Designing an Antibody Against a Glutaredoxin-like Protein

The target is a glutaredoxin-like protein, or possibly one domain of it, and the binder is an antibody Fv with a heavy chain (HC) and a light chain (LC).

Target sequence: MLWLQSRTLHLTKYSKPLQRMLCEASAKLPVLTLFTKHPCSLCEEAKVMLEPHKHKFILQEIDITLPDHSVWLEKYKYEIPVFHLNGKFLMKHRVDIQKLENQLLNLELQDESNK

Starting antibody: VH: QVQLVQSGAEVKKPGASVKVSCKASGYTFTDDYMNWMRQAPGQGLEWMGWIYPGNSNTKYADKFQGRVTFTLDTSISTAYMELSRLRSDDTAVYYCARYKYSGGYLTGYWGQGTLVTVSS VL: DVVMTQSPLSLPVTLGQPASISCRSSQSLENEFGNNLLHWYLQKPGQSPQLLIYKASNRASGVPDRFSGSGSGTDFTLKISRVEAEDVGVYYCMQDFKPPHTFGQGTKLEIK

The two are predicted to dock like this:
Amino acid sequence: MLWLQSRTLHLTKYSKPLQRMLCEASAKLPVLTLFTKHPCSLCEEAKVMLEPHKHKFILQEIDITLPDHSVWLEKYKYEIPVFHLNGKFLMKHRVDIQKLENQLLNLELQDESNK
Amino acid sequence: QVQLVQSGAEVKKPGASVKVSCKASGYTFTDDYMNWMRQAPGQGLEWMGWIYPGNSNTKYADKFQGRVTFTLDTSISTAYMELSRLRSDDTAVYYCARYKYSGGYLTGYWGQGTLVTVSS
Amino acid sequence: DVVMTQSPLSLPVTLGQPASISCRSSQSLENEFGNNLLHWYLQKPGQSPQLLIYKASNRASGVPDRFSGSGSGTDFTLKISRVEAEDVGVYYCMQDFKPPHTFGQGTKLEIK
Repeated sequence: MLWLQSRTLHLTKYSKPLQRMLCEASAKLPVLTLFTKHPCSLCEEAKVMLEPHKHKFILQEIDITLPDHSVWLEKYKYEIPVFHLNGKFLMKHRVDIQKLENQLLNLELQDESNK
Repeated sequence: QVQLVQSGAEVKKPGASVKVSCKASGYTFTDDYMNWMRQAPGQGLEWMGWIYPGNSNTKYADKFQGRVTFTLDTSISTAYMELSRLRSDDTAVYYCARYKYSGGYLTGYWGQGTLVTVSS
Repeated sequence: DVVMTQSPLSLPVTLGQPASISCRSSQSLENEFGNNLLHWYLQKPGQSPQLLIYKASNRASGVPDRFSGSGSGTDFTLKISRVEAEDVGVYYCMQDFKPPHTFGQGTKLEIK
């Protein structure tokens, strides 16, 4: 319950469909959230870097320029692309594949300890 | 080179509207926010809001909400600011400015300014 | 609204001497990444403002290295190591940490 409450508190900034997906992440593939805009060449480069690894997570994109995402706009306007893994900040500007893989491993180890 | 060229000075009566244009060149118009500021004679700068040309999303400062409208013509890379129900205290130089927001970087290019005089 | 307070408002300086301008905000401008969203502009006589310093301490492209910015949180300083005639104008600090984006009152720098 506390673990879910901490995630849920963090999640109130996201849309309802994405909130639902992030709440389910502990039972399925983790959710990697990309904060982006259009056009954004760094964001497209990041997606190319992620392509070989897409089987390891569900990619969800948040366009910070849309009207219902203004909190993300003010926070991330200088920082995009920004990535969250299961609702927590992971990396920004460029993809760090090793950091992503290390965090994915950490999530697997947590799941095993909860058996 | 990035350039923002604004329309010429205007004289208006109280209660009228004014529409200032800002033509952009030297970059992809849809890449970055266009901000609008104003400066009353002998006074400091005041932010009016922004428009994002990629999707036409806008943010207006509360002070101007209901009186200001930002629009675009992307075919000619031009942004517009329209201010209605003008008052004498709307006399100012109006500026458009491009802020580039990406990858931890800020660049800032301003138009030359447009003097709007509101007098009876 | 975030209030930006500059001092001094008038700054007469002897050519070749240093100058320093203070900017204080009514709340912290530091974001979650440790960046201070405070920027400095110069408006030369008869011109539109031009960016000098962004995110408190980063010189914009083409800005001479005699200009420097420092500070964090609520207290920020612009320094000019040796004032030149072309530095005359009004200096503004500006925050874009939260809307409405706000400017300081301006500091008019003049050669005495």

Numbering is sequential along each chain, and residues without an HC or LC label are the target's. The site centres on helical Leu73 to Tyr76 and the loop residues Lys77, Tyr78 and Glu79. Around them lie Lys37 to Pro39, Thr65 to Pro67, Phe89, Lys92 and His93.

Each step alters the template, the best design so far. All structures and changes in binding here are predictions, with no measurement behind them.

What happens when the starting antibody takes HC G103H, HC L106I and LC P99H? It is predicted to bind more weakly. HC Gly103 grazes Leu42, Tyr78, Ile80 and His93, HC Leu106 rests against Tyr78, and LC Pro99 meets Glu74. The variant cannot be placed reliably, but two bulky histidines and a differently branched side chain may disturb that fit.

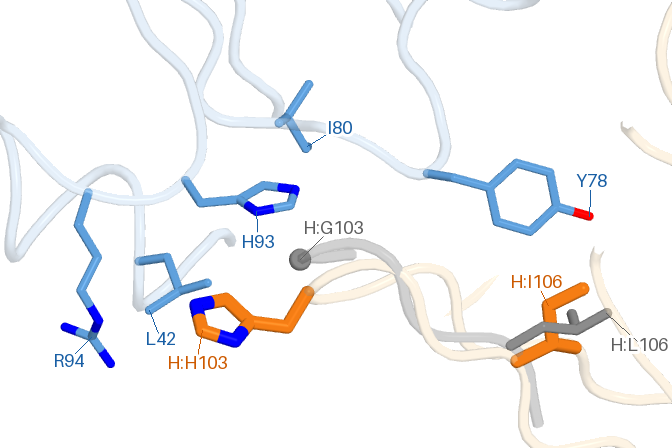
HC G103H and HC L106I near Leu42, Tyr78, Ile80 and His93, with old side chains gray, new ones orange and target residues blue. Each close-up shows one of several predicted models, with close polar atoms joined by dashes; the description keeps to bonds found in a majority of the models.

How about HC T30N with LC E32W? The pair is predicted to impair binding. HC Thr30 only brushes His38 and Pro39, whereas LC Glu32 forms a salt bridge with Lys75 and a hydrogen bond to Tyr76. The new contacts are uncertain, though tryptophan cannot supply that negative charge.

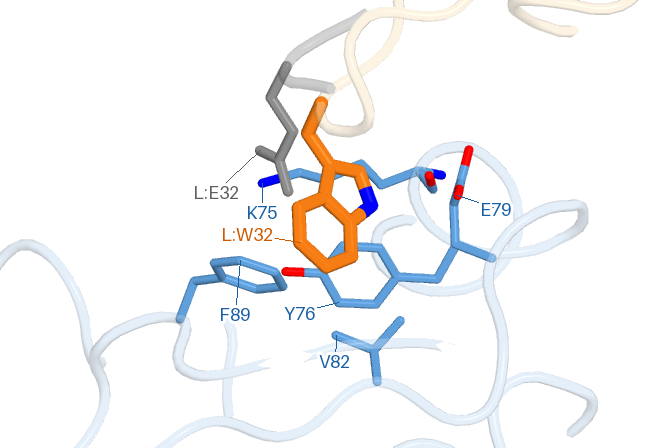
LC E32W, overlaid on the template's pose, near Lys75, Tyr76 and Phe89.

What do HC Y33D and LC N31G do? Predicted binding weakens, and no dependable structure emerges. HC Tyr33 lies against Leu73, a hydrophobic neighbour that probably suits aspartate poorly. Removing the side chain of LC Asn31, which skims Lys75 and Glu79, may also matter.

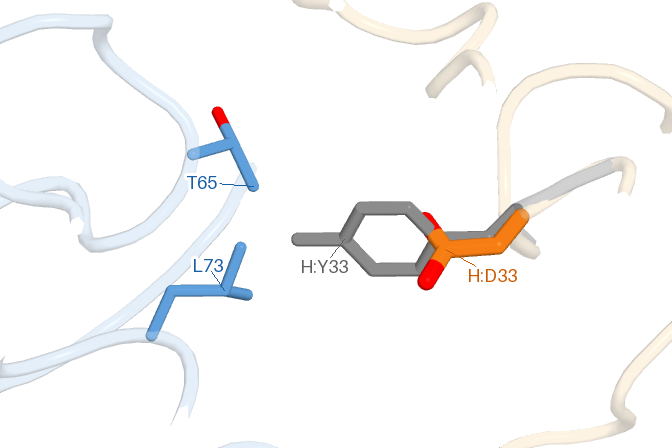
HC Y33D, overlaid on the template's pose, near Thr65 and Leu73.

Suppose we combine HC W50F, HC G103A and LC D96I? This step is predicted to impair binding, with the new arrangement unresolved. LC Asp96 makes a salt bridge to Lys77 and a hydrogen bond to Tyr78, neither open to an isoleucine side chain. Yet the smaller ring by Leu73 or the added methyl near His93 could also contribute.

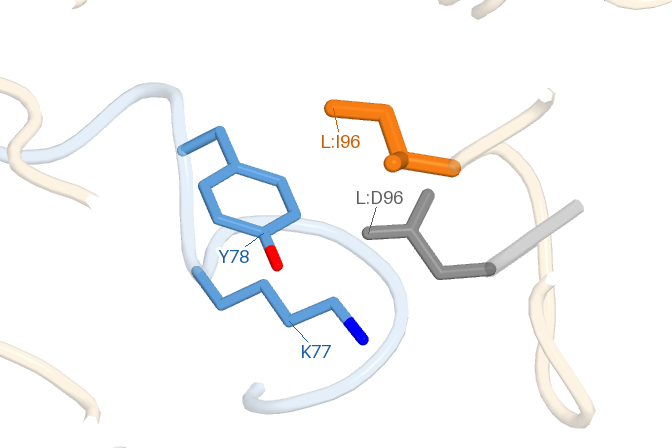
LC D96I beside Lys77 and Tyr78.

Where do HC Y105G, LC E32M and LC P99S lead? To weaker predicted binding, without a trustworthy placement. Methionine, like tryptophan, has no charge to offer Lys75. The light touch of HC Tyr105 on Tyr78 and the packing of LC Pro99 against Glu74 are also at risk, and both loops may loosen.

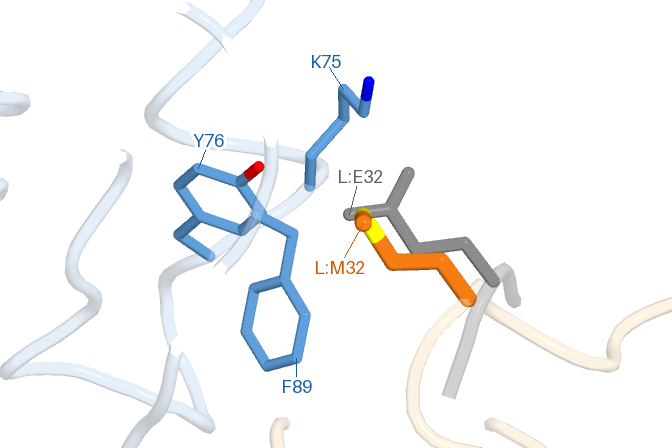
LC E32M, overlaid on the template's pose, near Lys75, Tyr76 and Phe89.

And HC G103K, HC L106F and LC F33I? The variant is predicted to bind more weakly, so the starting antibody remains the template. LC Phe33 nestles among Tyr76, Glu79, Phe89 and Lys92, a patch that isoleucine probably covers less well. The larger HC side chains might crowd Tyr78, although their positions are unknown.

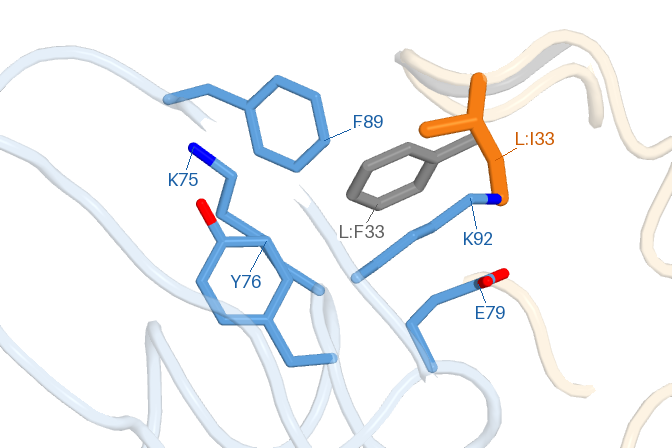
LC F33I, overlaid on the template's pose, among Tyr76, Glu79, Phe89 and Lys92.

What comes of HC P53V with HC G103A? They are predicted to improve binding, and both enter the template. Where glycine made only glancing contact, HC Ala103 packs against His93 and forms a backbone hydrogen bond with Ile80. HC position 53 has no lasting contact before or after. Elsewhere, HC Tyr52 gains packing with His38, while HC Asp31 loses its backbone bond to Lys37 and LC Asp96 its salt bridge. The alanine plausibly fills a small gap, but it also appears in the weaker fourth step, so its companions matter.

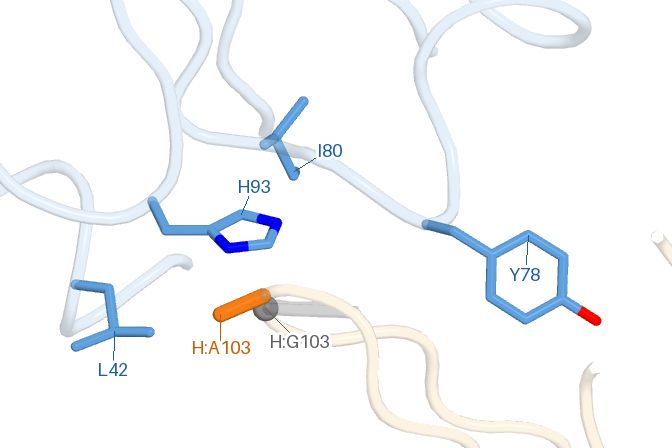
HC G103A among Leu42, Tyr78, Ile80 and His93.

How does this template respond to HC F29S, HC G54A and LC H101Y? It is predicted to bind more tightly, and all three are kept. LC His101 scarcely reaches Lys77, but the longer, hydroxyl-tipped tyrosine hydrogen-bonds to Glu74 and Lys77 and leans on Glu74. That is the likeliest explanation, since HC position 29 stays off the target and HC Ala54 merely adds a brush with Pro39 to one with His38. Meanwhile, LC Asp96 regains its salt bridge and HC Asp31 settles against Lys37, as HC Tyr52 loses packing with Lys37 and His38.

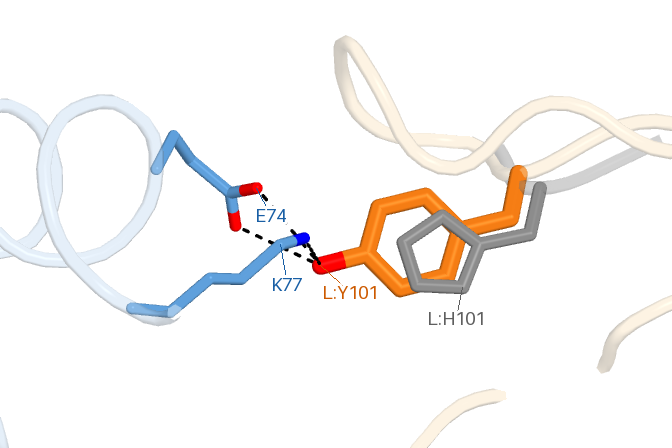
LC H101Y beside Glu74 and Lys77.

What would you expect from HC D32N, HC Y99F and LC N35D? Together they are predicted to improve binding, and they join the template. The contacts do not explain why. Neither HC position steadily touches the target, before or after, and LC Asp35 trades a hydrogen bond to Glu79 for a normally unfavorable meeting of negative charges.

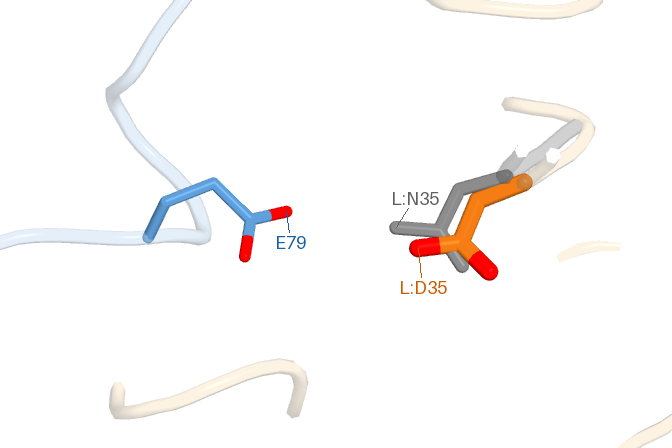
LC N35D beside Glu79.

What if we now make HC Y52T, HC N55Y and LC Y101E? Predicted binding falls sharply, with no reliable structure. HC Tyr52 hydrogen-bonds to the His38 backbone and rests on Thr65, while HC Asn55 bonds to Thr65 and its backbone. Resizing both probably breaks this network, and LC Glu101 would bring a negative charge toward Glu74.

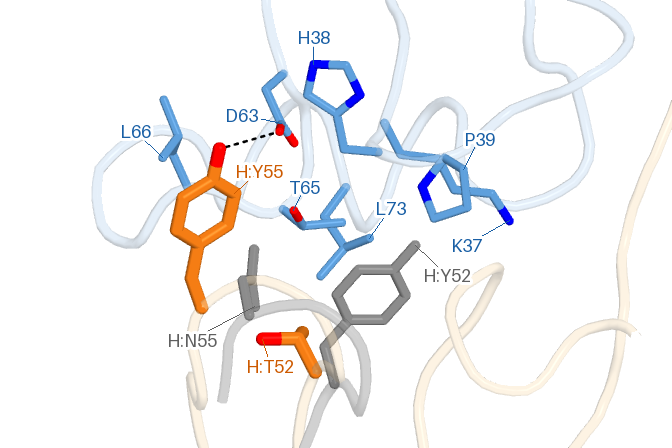
HC Y52T and HC N55Y near His38, Pro39 and Thr65.

How do HC Y52V, HC N55R and LC F33I fare? They are predicted to impair binding greatly. The resulting geometry is unclear, but valine has no hydroxyl for His38, arginine may be too long for the bonds to Thr65, and the aromatic ring facing Tyr76 and Phe89 is again removed.

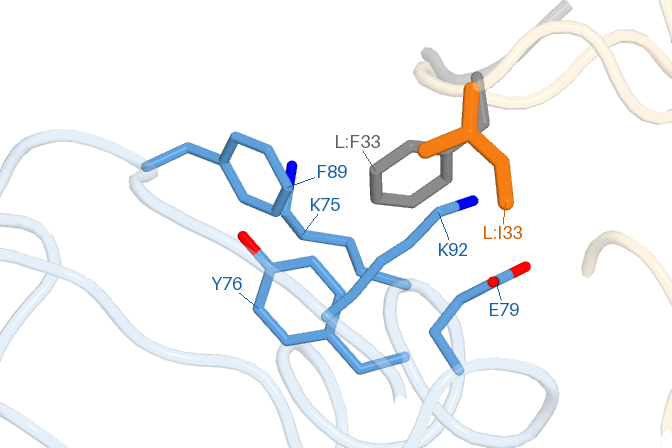
LC F33I, overlaid on the template's pose, near Tyr76 and Phe89.

What about HC Y52H, HC G104E and LC F97L? This variant is predicted to bind far more weakly and cannot be positioned with confidence. Histidine may fall short of the His38 backbone. HC Gly104 bonds backbone to backbone with Tyr78, an approach that may leave no room for a side chain. LC Phe97 has only a faint contact with Glu74 to lose.

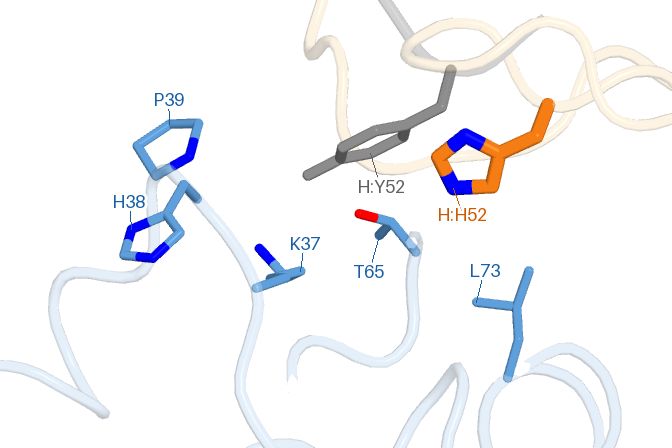
HC Y52H near His38, Pro39 and Thr65.

What follows from HC W50I, HC G104L and LC E32L? A large loss of predicted binding, with the new contacts undetermined. The substitutions remove the broad ring against Leu73, the glycine beside Tyr78 and the charge paired with Lys75. Any of these could be responsible.

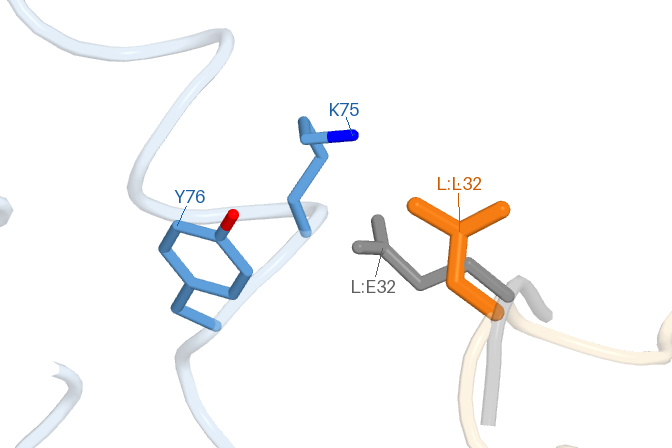
LC E32L, overlaid on the template's pose, beside Lys75 and Tyr76.

Do HC Y105R, LC N31S and LC L37F help or hurt? They are predicted to impair binding severely. LC Leu37 sits against Tyr78, which HC Tyr105 also grazes, and LC Asn31 skims Glu79. Phenylalanine and arginine may upset the fit around Tyr78, though there is no firm structure to confirm it.

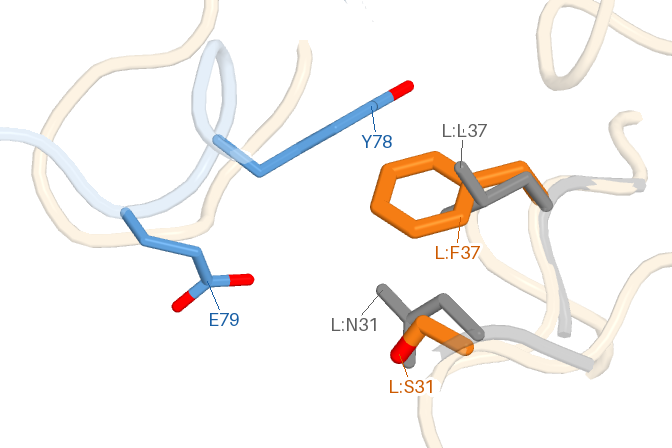
LC L37F and LC N31S, overlaid on the template's pose, beside Tyr78 and Glu79.

What is the effect of HC T30Y, HC D31Y and HC S102R? The antibody is predicted to bind much more weakly. HC Arg102 bonds to the Ile80 backbone and packs against His93, where serine only brushed Tyr78, and LC Glu32 gains contact with Tyr76. But HC Tyr31 keeps only Pro39, giving up the salt bridge and packing with Lys37, and HC Tyr30 loses a slight touch on Pro39. HC Lys100 now lies near the like-charged Lys37, while HC Tyr52, HC Asn55 and HC Tyr101 lose hydrogen bonds to His38, Thr65 and Lys37 respectively. The losses apparently outweigh the gains.

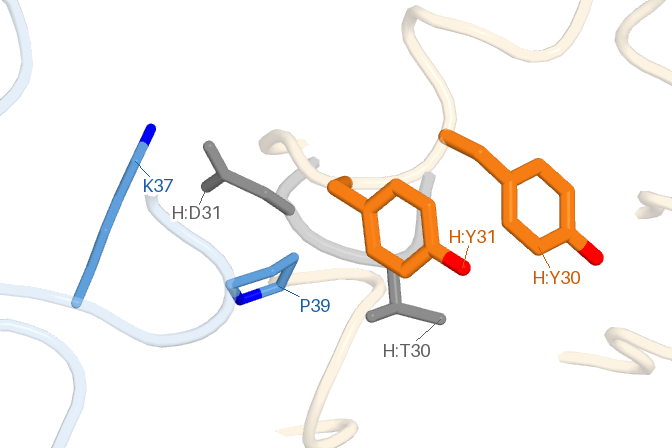
HC D31Y and HC T30Y beside Lys37 and Pro39.

How does HC Y33F with LC P99T turn out? Predicted binding is far weaker, and the placement uncertain. The original residues pack against Leu73 and Glu74 respectively, which hardly explains so large a drop. The tyrosine hydroxyl or the proline's rigidity may help shape the interface.

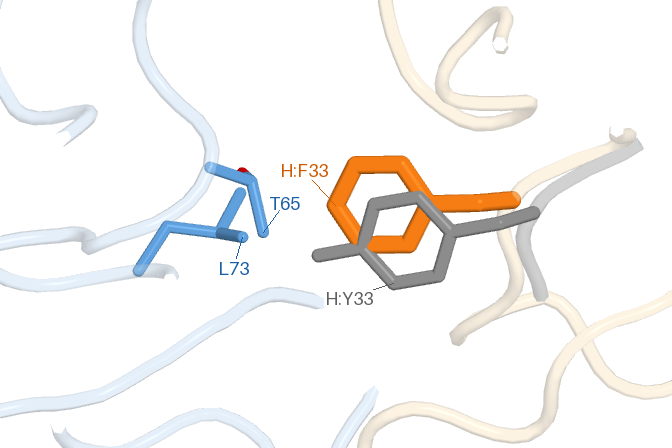
HC Y33F, overlaid on the template's pose, near Thr65 and Leu73.

And if HC G108T accompanies HC Y33F and LC P99T? This too is predicted to bind far more weakly than the template, again without a dependable structure. HC Gly108 has no steady target contact, and replacing it does not rescue the pair.

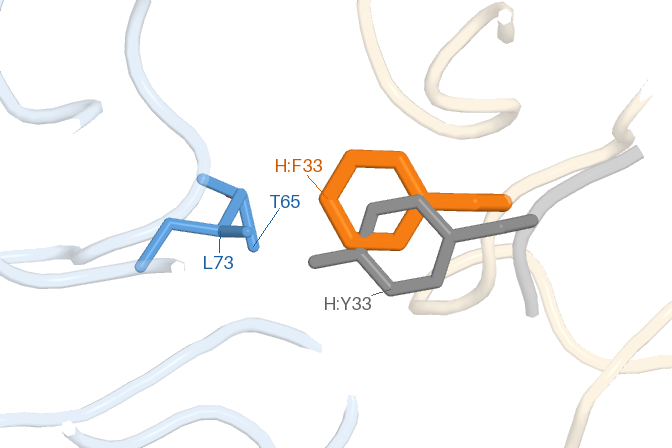
HC Y33F in this variant, overlaid on the template's pose, near Thr65 and Leu73.

The best design is therefore the template from the ninth step, predicted to bind far more tightly than the start and modelled with a confident interface. It carries HC F29S, D32N, P53V, G54A, Y99F and G103A, with LC N35D and H101Y.

Final antibody: VH: QVQLVQSGAEVKKPGASVKVSCKASGYTSTDNYMNWMRQAPGQGLEWMGWIYVANSNTKYADKFQGRVTFTLDTSISTAYMELSRLRSDDTAVYYCARFKYSAGYLTGYWGQGTLVTVSS VL: DVVMTQSPLSLPVTLGQPASISCRSSQSLENEFGDNLLHWYLQKPGQSPQLLIYKASNRASGVPDRFSGSGSGTDFTLKISRVEAEDVGVYYCMQDFKPPYTFGQGTKLEIK

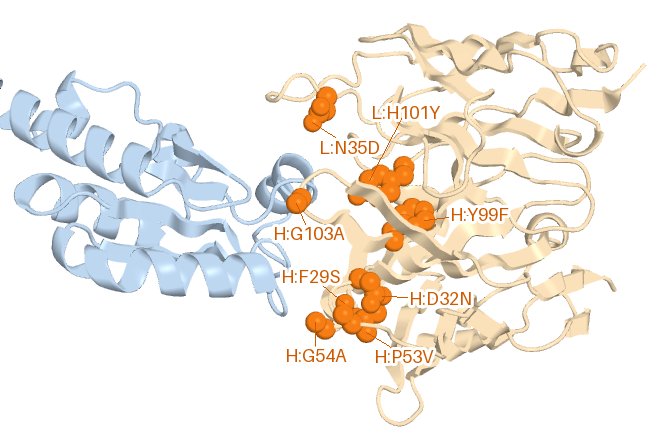
The final complex, with the target pale blue, the antibody pale orange and side chains that differ from the start as orange spheres.

So what does this target want? The predictions favor enclosing Tyr78 with HC Tyr101, HC Leu106, LC Leu37 and LC Lys55, with hydrogen bonds from HC Gly104, LC His39 and LC Asp96. They favor aromatic rings at HC 33 and 50 for Leu73 and at LC 33 for the Phe89 patch, and acids at HC 31 and LC 32 for Lys37 and Lys75. Hydrogen bonds should run from HC Tyr52 to His38, from HC Asn55 and HC Asn57 to Thr65, and from LC Tyr101 to Glu74 and Lys77, with a small alanine at HC 103 against His93.

They disfavor bulk at HC 103 and 104, removing those acids, trimming those rings and replacing LC Pro99. Because the substitutions come in groups, each single-position preference remains an inference.